The target is a phage tail protein from Thermosporothrix.

Target sequence: MAKAAYSAVIKVGSTIVHDISSVELPFKTDLEETTAFSSSAPGTKTFIPTLRGMETKLSGNWNVGDPGQQALEDAYFGRQLVQLEISPDGVKKYSFDAWIGEYSIKADVSGKIEVEYSVTMNGDVTRA

Starting binder sequence: SDQSPAARAAYRAEIHMLRGKMANYQSLFRLVRRLYKKSSSKKKRKWYKNQMRIAAARYRADRRRLKEVIAML

Folding the sequences together gives this model.
């Protein structure tokens, strides 16, 4: 079976990141409880939304020749905020600034070299 | 050199970054070289050799920049 997430596109600025095979966008909005003093709904919790965030990991095959992977690496070592654009389907685009908080590389027993970057959104997401 | 305190701090931050990058390329070069020596696959050996070449070139570029930045202090 040759089904893949081949429509997914990841960019650092305008530079495409190749060889990443796994990405999630788990956006989360914190909810603050407002329940305590409502007489109209006793025993029922109510909430308001507050802060929004997202933390994720990008994982795939290490490729030192890929300028996109180099940009992620440079952001990690340089402690620099980067602009990311991630399109899970090649159509919808989610753009946000991010810190690259972790960078790891490992070889498996087959000789495959894998890379993983931890991404923490800084600020909010823009959809297109 | 005669640099502002802010300029010197930026250069020191760049030195820290470059040393981290150089150590990383060196470690990765050694890892890929071990995989190259163990592999009998012509396709994998070609890929490993190319990755080693690029990693070495990037290490040397970072080393050149490191020398330049140190000279600015």

All structures and outcomes here are computational predictions, and none has been tested by experiment.

## Trial 1: L35Y

The change L35Y, in the binder's first helix, is predicted to weaken binding relative to the starting design. Leucine rests against target G111 and I113, a nonpolar contact that suits an aliphatic side chain. With tyrosine, the binder cannot be placed reliably on the target, so there are no new contacts to explain the loss. The starting design remains the running best.

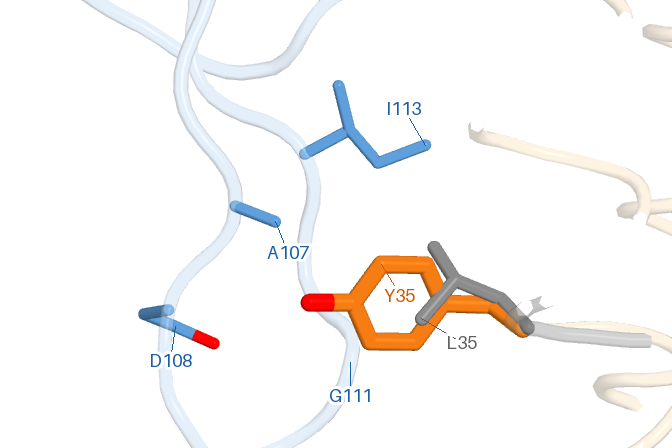
L35Y is shown with the old side chain in gray, the new one in orange, and target A107, D108, G111 and I113 in blue. These views use one predicted model apiece and draw its polar contacts as dashes; the discussion ignores those that don't recur across predictions.

## Trial 2: Y25H

With Y25H in helix 1, computed binding goes down. The tyrosine lies against target V64 and E73 and forms a hydrogen bond to E73, whereas the histidine variant has no dependable bound arrangement. The interface as it stands may rely on support that the shorter ring does not supply. Y25 is retained.

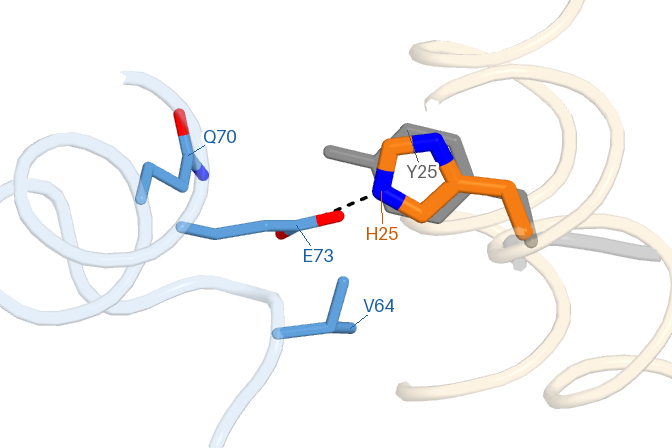
Y25H is shown beside target V64, Q70 and E73.

## Trial 3: L28Q

L28Q, one turn further along helix 1, is computed to be strongly unfavorable. Leucine sits against the hydrophobic side chains of target W62 and I105. The variant's position on the target is uncertain, but a likely cost is the burial of a polar amide on a surface that offers little to replace its bonds to water. The change is discarded.

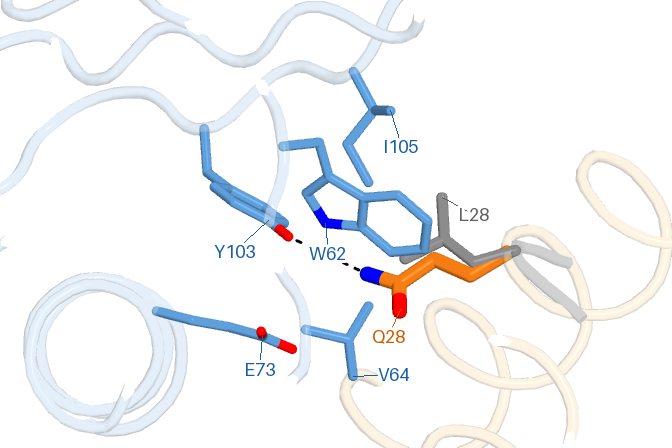
L28Q is shown among target W62, V64, E73, Y103 and I105.

## Trial 4: I54V

I54V, in the binder's second helix, is inferior by the score. Isoleucine covers V64 and G65 in a target loop. Valine keeps the branched, nonpolar character but is one carbon smaller, and its complex is not modelled with confidence. Reduced reach toward the loop is a possible cause, and I54 stays.

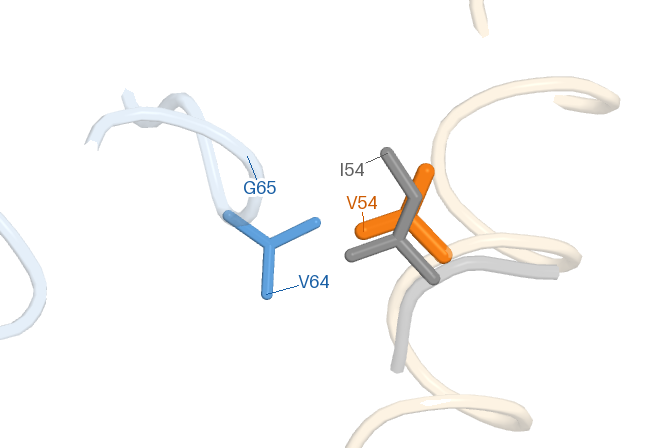
I54V is shown next to target V64 and G65.

## Trial 5: G20D

G20D, in helix 1, is predicted to strengthen binding. Glycine only grazes target F77, while aspartate has a side chain to lay against the ring. Elsewhere, binder Q51 gains a hydrogen bond to target N63. Binder H16 loses its hydrogen bond to target R79, and binder N24 and L35 lose their packing against target Y103 and G111, respectively.

The benefit may come from fuller coverage of F77, from replacing a flexible glycine within a helix, or from both. The G20D design becomes the running best.

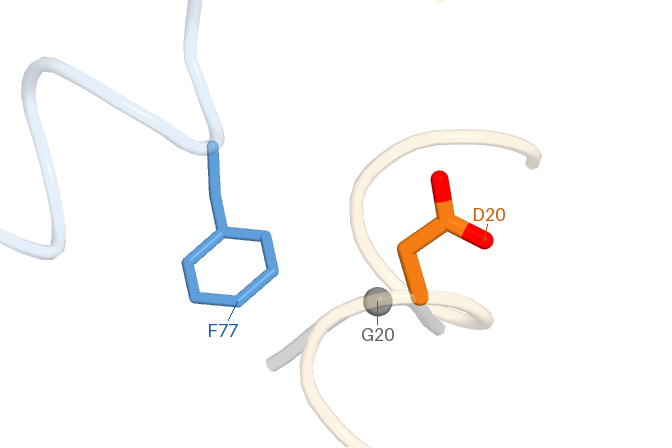
G20D is shown beside target F77.

## Trial 6: Y11R

Y11R, early in helix 1, leaves computed binding about level with the running best. Neither tyrosine nor arginine keeps a lasting contact with the target, which probably explains why exchanging an aromatic ring for a positive charge matters so little. The change is not carried forward.

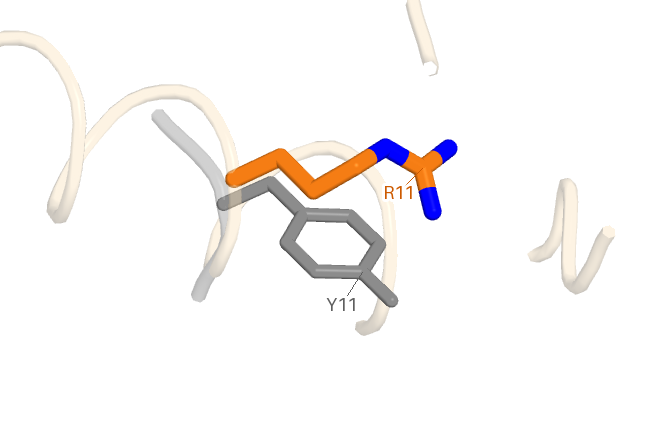
Y11R is shown with no target residue close enough to draw.

## Trial 7: Y25H

Y25H, now made in the design carrying G20D, is far inferior by the score. In this running best, tyrosine donates a hydrogen bond to target E73. Histidine again leaves the binder without a trustworthy placement, suggesting that this version of the interface also leans on the tyrosine, though it does not show that the hydrogen bond is the reason. Y25 is kept.

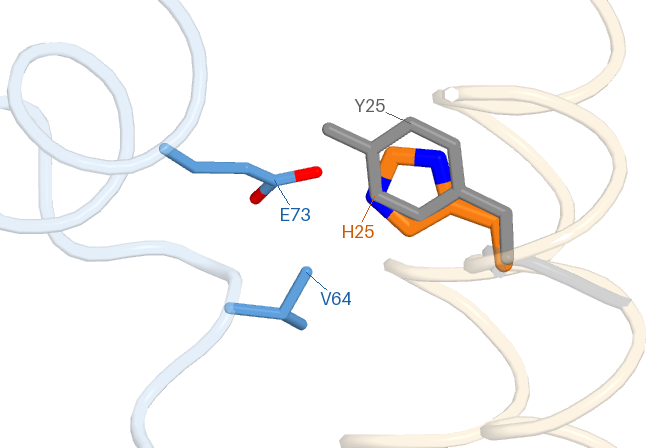
Y25H is shown near target V64 and E73.

## Trial 8: N24R

With N24R in helix 1, computed binding goes down sharply. Asparagine fits against target F77, and the arginine variant yields no reliable complex for comparison. A long, charged side chain may be hard to accommodate where a compact, neutral one meets an aromatic surface. The running best is unchanged.

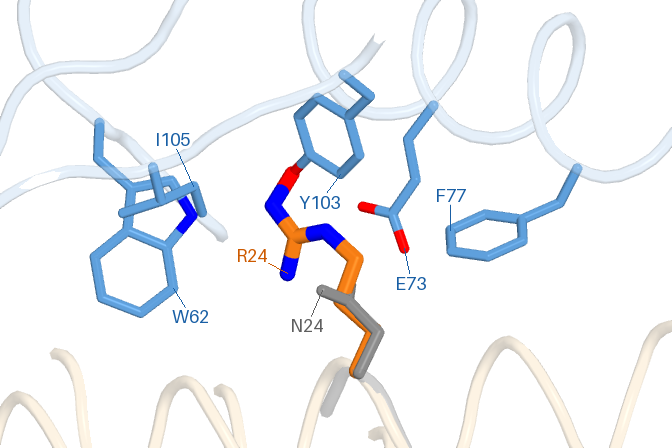
N24R is shown among target W62, E73, F77, Y103 and I105.

## Trial 9: L28F

L28F is predicted to weaken binding greatly. The helix 1 leucine still meets target W62 and I105, while the bound geometry with phenylalanine is unresolved. Because phenylalanine is also nonpolar, hydrophobicity alone appears insufficient. Taken with L28Q, the result suggests that this site selects for the size and shape of leucine as well, and L28 is retained.

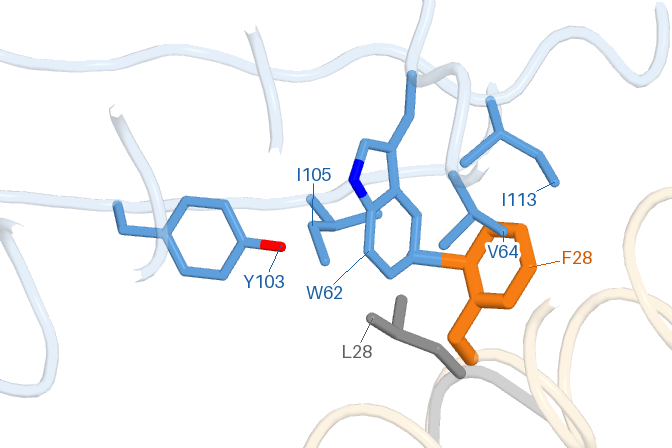
L28F is shown among target W62, V64, Y103, I105 and I113.

## Trial 10: A55L

A55L, in helix 2, is computed to be strongly favorable. Alanine scarcely reaches target V64, whereas leucine packs against both V64 and W62. Neighboring binder I54 loses its contact with target G65.

The larger side chain probably fills space left open by the methyl group and buries more of the hydrophobic target loop, joining binder L28 and V32 around W62. The design with G20D and A55L becomes the running best.

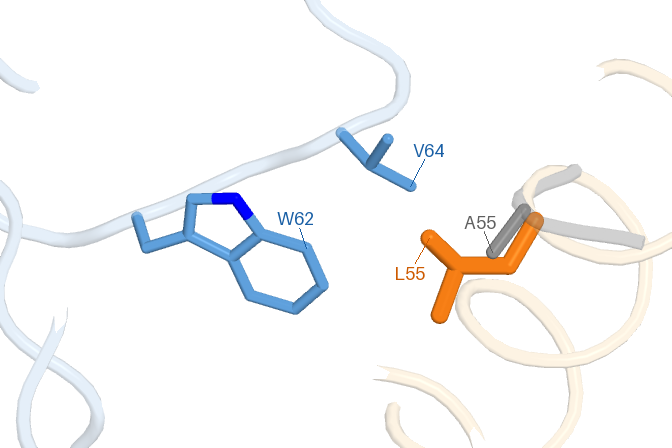
A55L is shown beside target W62 and V64.

## Trial 11: A57R

A57R is about equal to the running best by the score. Although close in sequence to binder L55, this helix 2 position makes no persistent target contact as either alanine or arginine. Binder M17 loses its contact with target G78 at no evident cost. The change is not adopted.

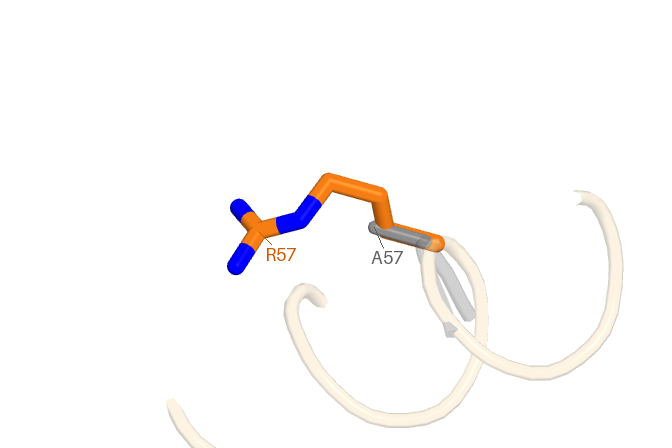
A57R is shown without target residues, as none lies near enough.

## Trial 12: Y25S

Y25S is predicted to leave binding essentially unchanged. Tyrosine both packs against target E73 and hydrogen bonds to it, while the much shorter serine makes no sustained contact. Binder R58 also stops packing against target Q70.

This tolerance contrasts with the earlier losses for histidine. One interpretation is that L55 now anchors the binder well enough to make the tyrosine dispensable, although both the substitute and the background differ in that comparison. The running best keeps Y25.

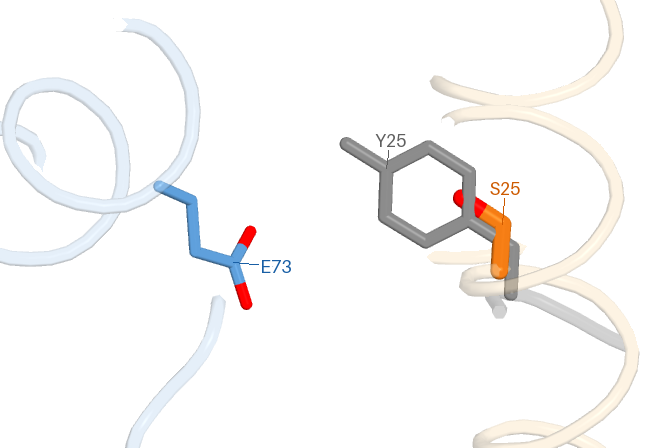
Y25S is shown next to target E73.

## Trial 13: R58F

R58F, in helix 2, is computed to be roughly neutral. Arginine lies along target V64 and Q70, with hydrogen bonds to Q70 and the V64 backbone. Phenylalanine preserves the packing but cannot form those bonds, and binder I54 regains contact with target G65. Either the hydrogen bonds add little or nonpolar packing compensates for them. R58 stays.

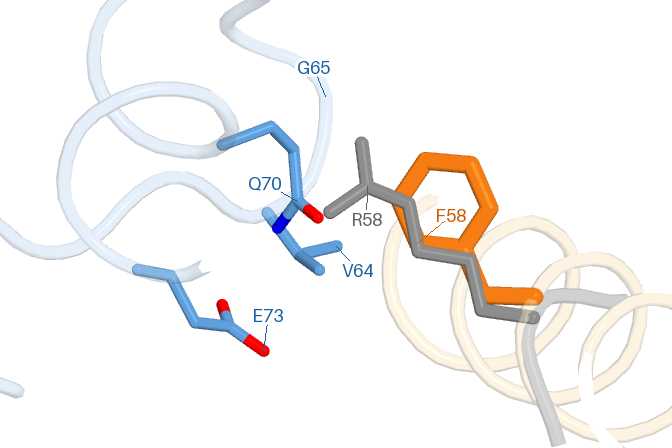
R58F is shown with target V64, G65, Q70 and E73.

## Trial 14: L35Y

With L35Y, now made alongside G20D and A55L, computed binding goes up. Leucine here contacts only target I113. Tyrosine spreads across target A107, G111 and I113 and forms a hydrogen bond to the backbone of D108, so its ring and hydroxyl both appear well matched to this site. Binder L31 gains contact with target I113, and binder I54 with target G65. Binder M17 loses contact with target G78, and binder K44 loses its hydrogen bond to the target S110 backbone.

The same change is unfavorable in trial 1, which suggests that tyrosine helps only once the rest of the interface is securely seated. L35Y joins the running best.

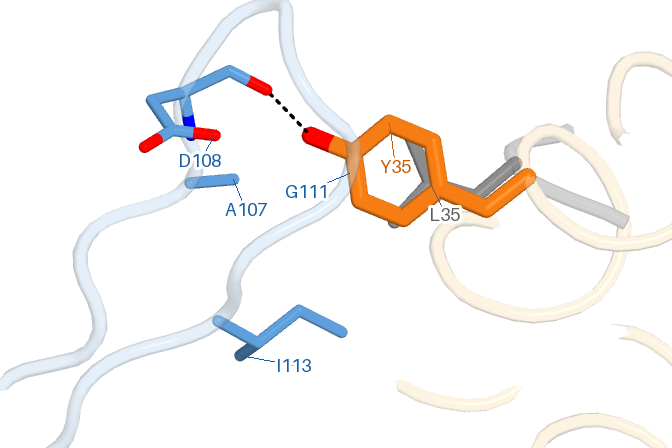
L35Y is shown beside target A107, D108, G111 and I113.

## Trial 15: Y25H

Y25H, made in the design carrying G20D, L35Y and A55L, leaves computed binding about the same. Histidine reproduces both the packing and the hydrogen bond that tyrosine makes with target E73. Since serine is tolerated in trial 12 without either contact, the simplest inference is that position 25 matters less once other parts of the interface are reinforced. The change is not carried forward.

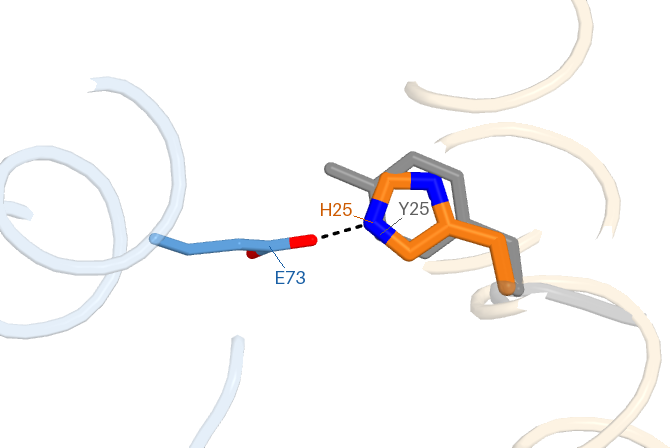
Y25H is shown with target E73.

## Trial 16: N24L

N24L is inferior to the running best by the score. In this design, asparagine sits against target F77 and Y103 and hydrogen bonds to Y103. Leucine touches both rings but has no polar group for that bond, and binder D20 loses its contact with F77. Together with N24R, this points to a preference for a compact polar side chain, even between aromatic residues. N24 is retained.

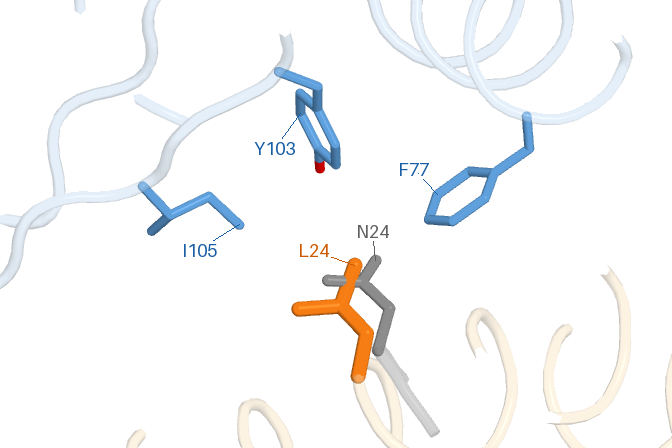
N24L is shown among target F77, Y103 and I105.

## Trial 17: Y11R

Y11R, repeated on the current running best, is predicted to have no appreciable effect on binding. As in trial 6, neither side chain engages the target consistently, so this part of helix 1 appears to remain outside the interface. Y11 stays.

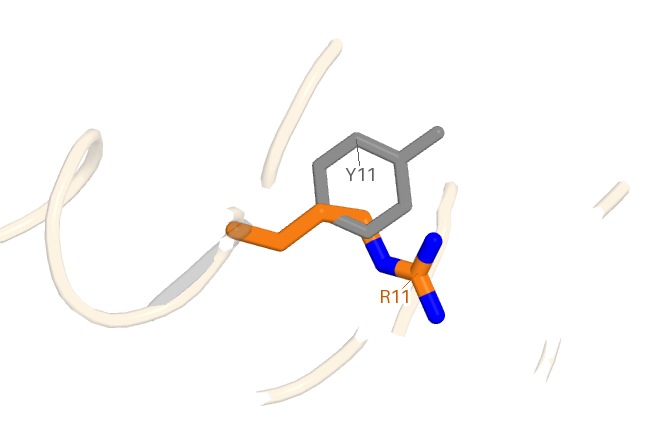
Y11R is shown with no target residue within drawing range.

## Trial 18: Q51V

Q51V, in helix 2, is computed to be strongly unfavorable. Glutamine packs against target W62 and V64 while forming hydrogen bonds to N63 and the V64 backbone. Valine retains only the packing.

Other contacts also shift. Binder N24 loses its packing and hydrogen bond with target Y103, and binder L31 separates from target I113. In exchange, binder M17 meets target G78, binder W47 meets target I113, and binder K44 bonds to the target S110 backbone. The glutamine amide plausibly holds the binder in register against the loop, and the low helix propensity of valine may add to the cost. The change is discarded.

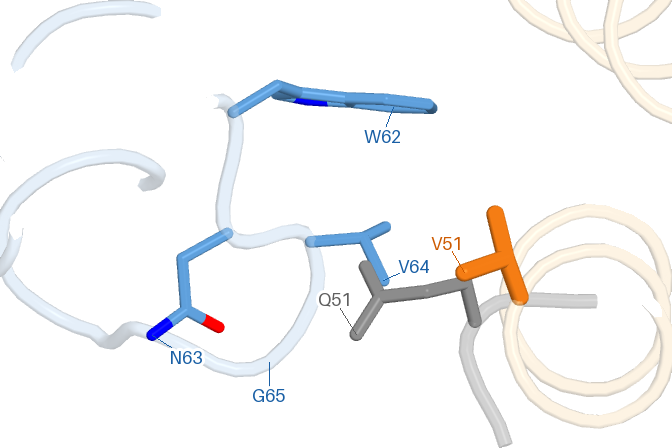
Q51V is shown beside target W62, N63, V64 and G65.

## Trial 19: N50S

N50S is on a par with the running best by the score. Although adjacent to binder Q51 in helix 2, neither asparagine nor serine maintains contact with the target, consistent with a position that tolerates an exchange of small polar residues. The change is not adopted.

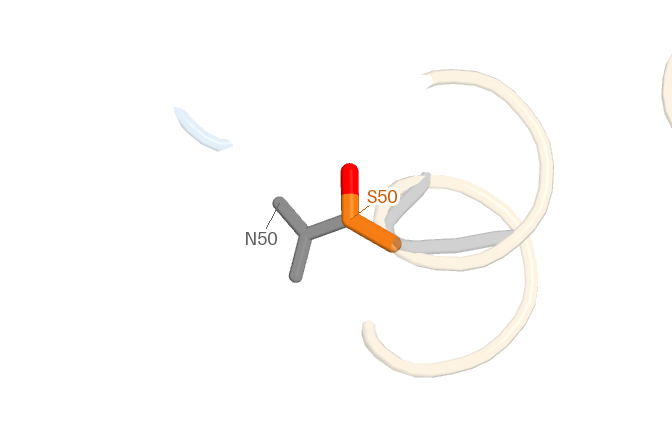
N50S is shown with no target residue near enough to appear.

## Overall best design

The best design is the one from trial 14, carrying G20D, L35Y and A55L. It is far superior to the starting design by the score, and its interface is predicted with confidence.

Final binder sequence: SDQSPAARAAYRAEIHMLRDKMANYQSLFRLVRRYYKKSSSKKKRKWYKNQMRILAARYRADRRRLKEVIAML

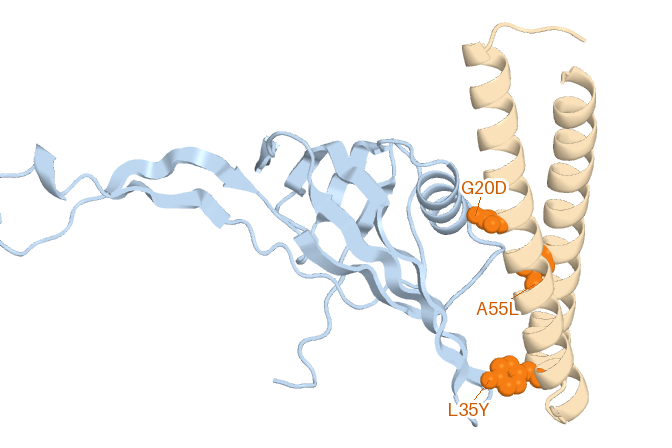
The whole final complex is shown with the target in pale blue, the binder in pale orange, and the side chains changed by G20D, L35Y and A55L as orange spheres.

## What the target favors in a binder

The predictions favor closely fitted aliphatic side chains around target W62 and V64. Binder L28 spans W62 and I105, L55 covers W62 and V64, and I54 lies over V64 and G65. Leucine at 55 gives the largest predicted gain, whereas glutamine or phenylalanine at 28 and valine at 54 are unfavorable in the designs where they are tried.

Around this core, the predictions favor side chains that combine packing with a hydrogen bond. These are glutamine at binder position 51 for target N63 and the V64 backbone, asparagine at 24 for target Y103, and tyrosine at 35 for the target D108 backbone, the last being beneficial only in the background containing D20 and L55. They argue against valine at 51 and against leucine or arginine at 24. At binder position 20, aspartate is preferred to glycine beside target F77.

Binder Y25 is best kept in designs lacking L55, but it accepts serine or histidine in the later designs, and R58 can give way to phenylalanine with little computed effect. The changes at binder positions 11, 50 and 57, which lack lasting target contact, offer no predicted gain. The predictions thus favor filling out the hydrophobic core first, preserving the polar contacts of binder N24 and Q51, and then retesting changes at the edge of the interface.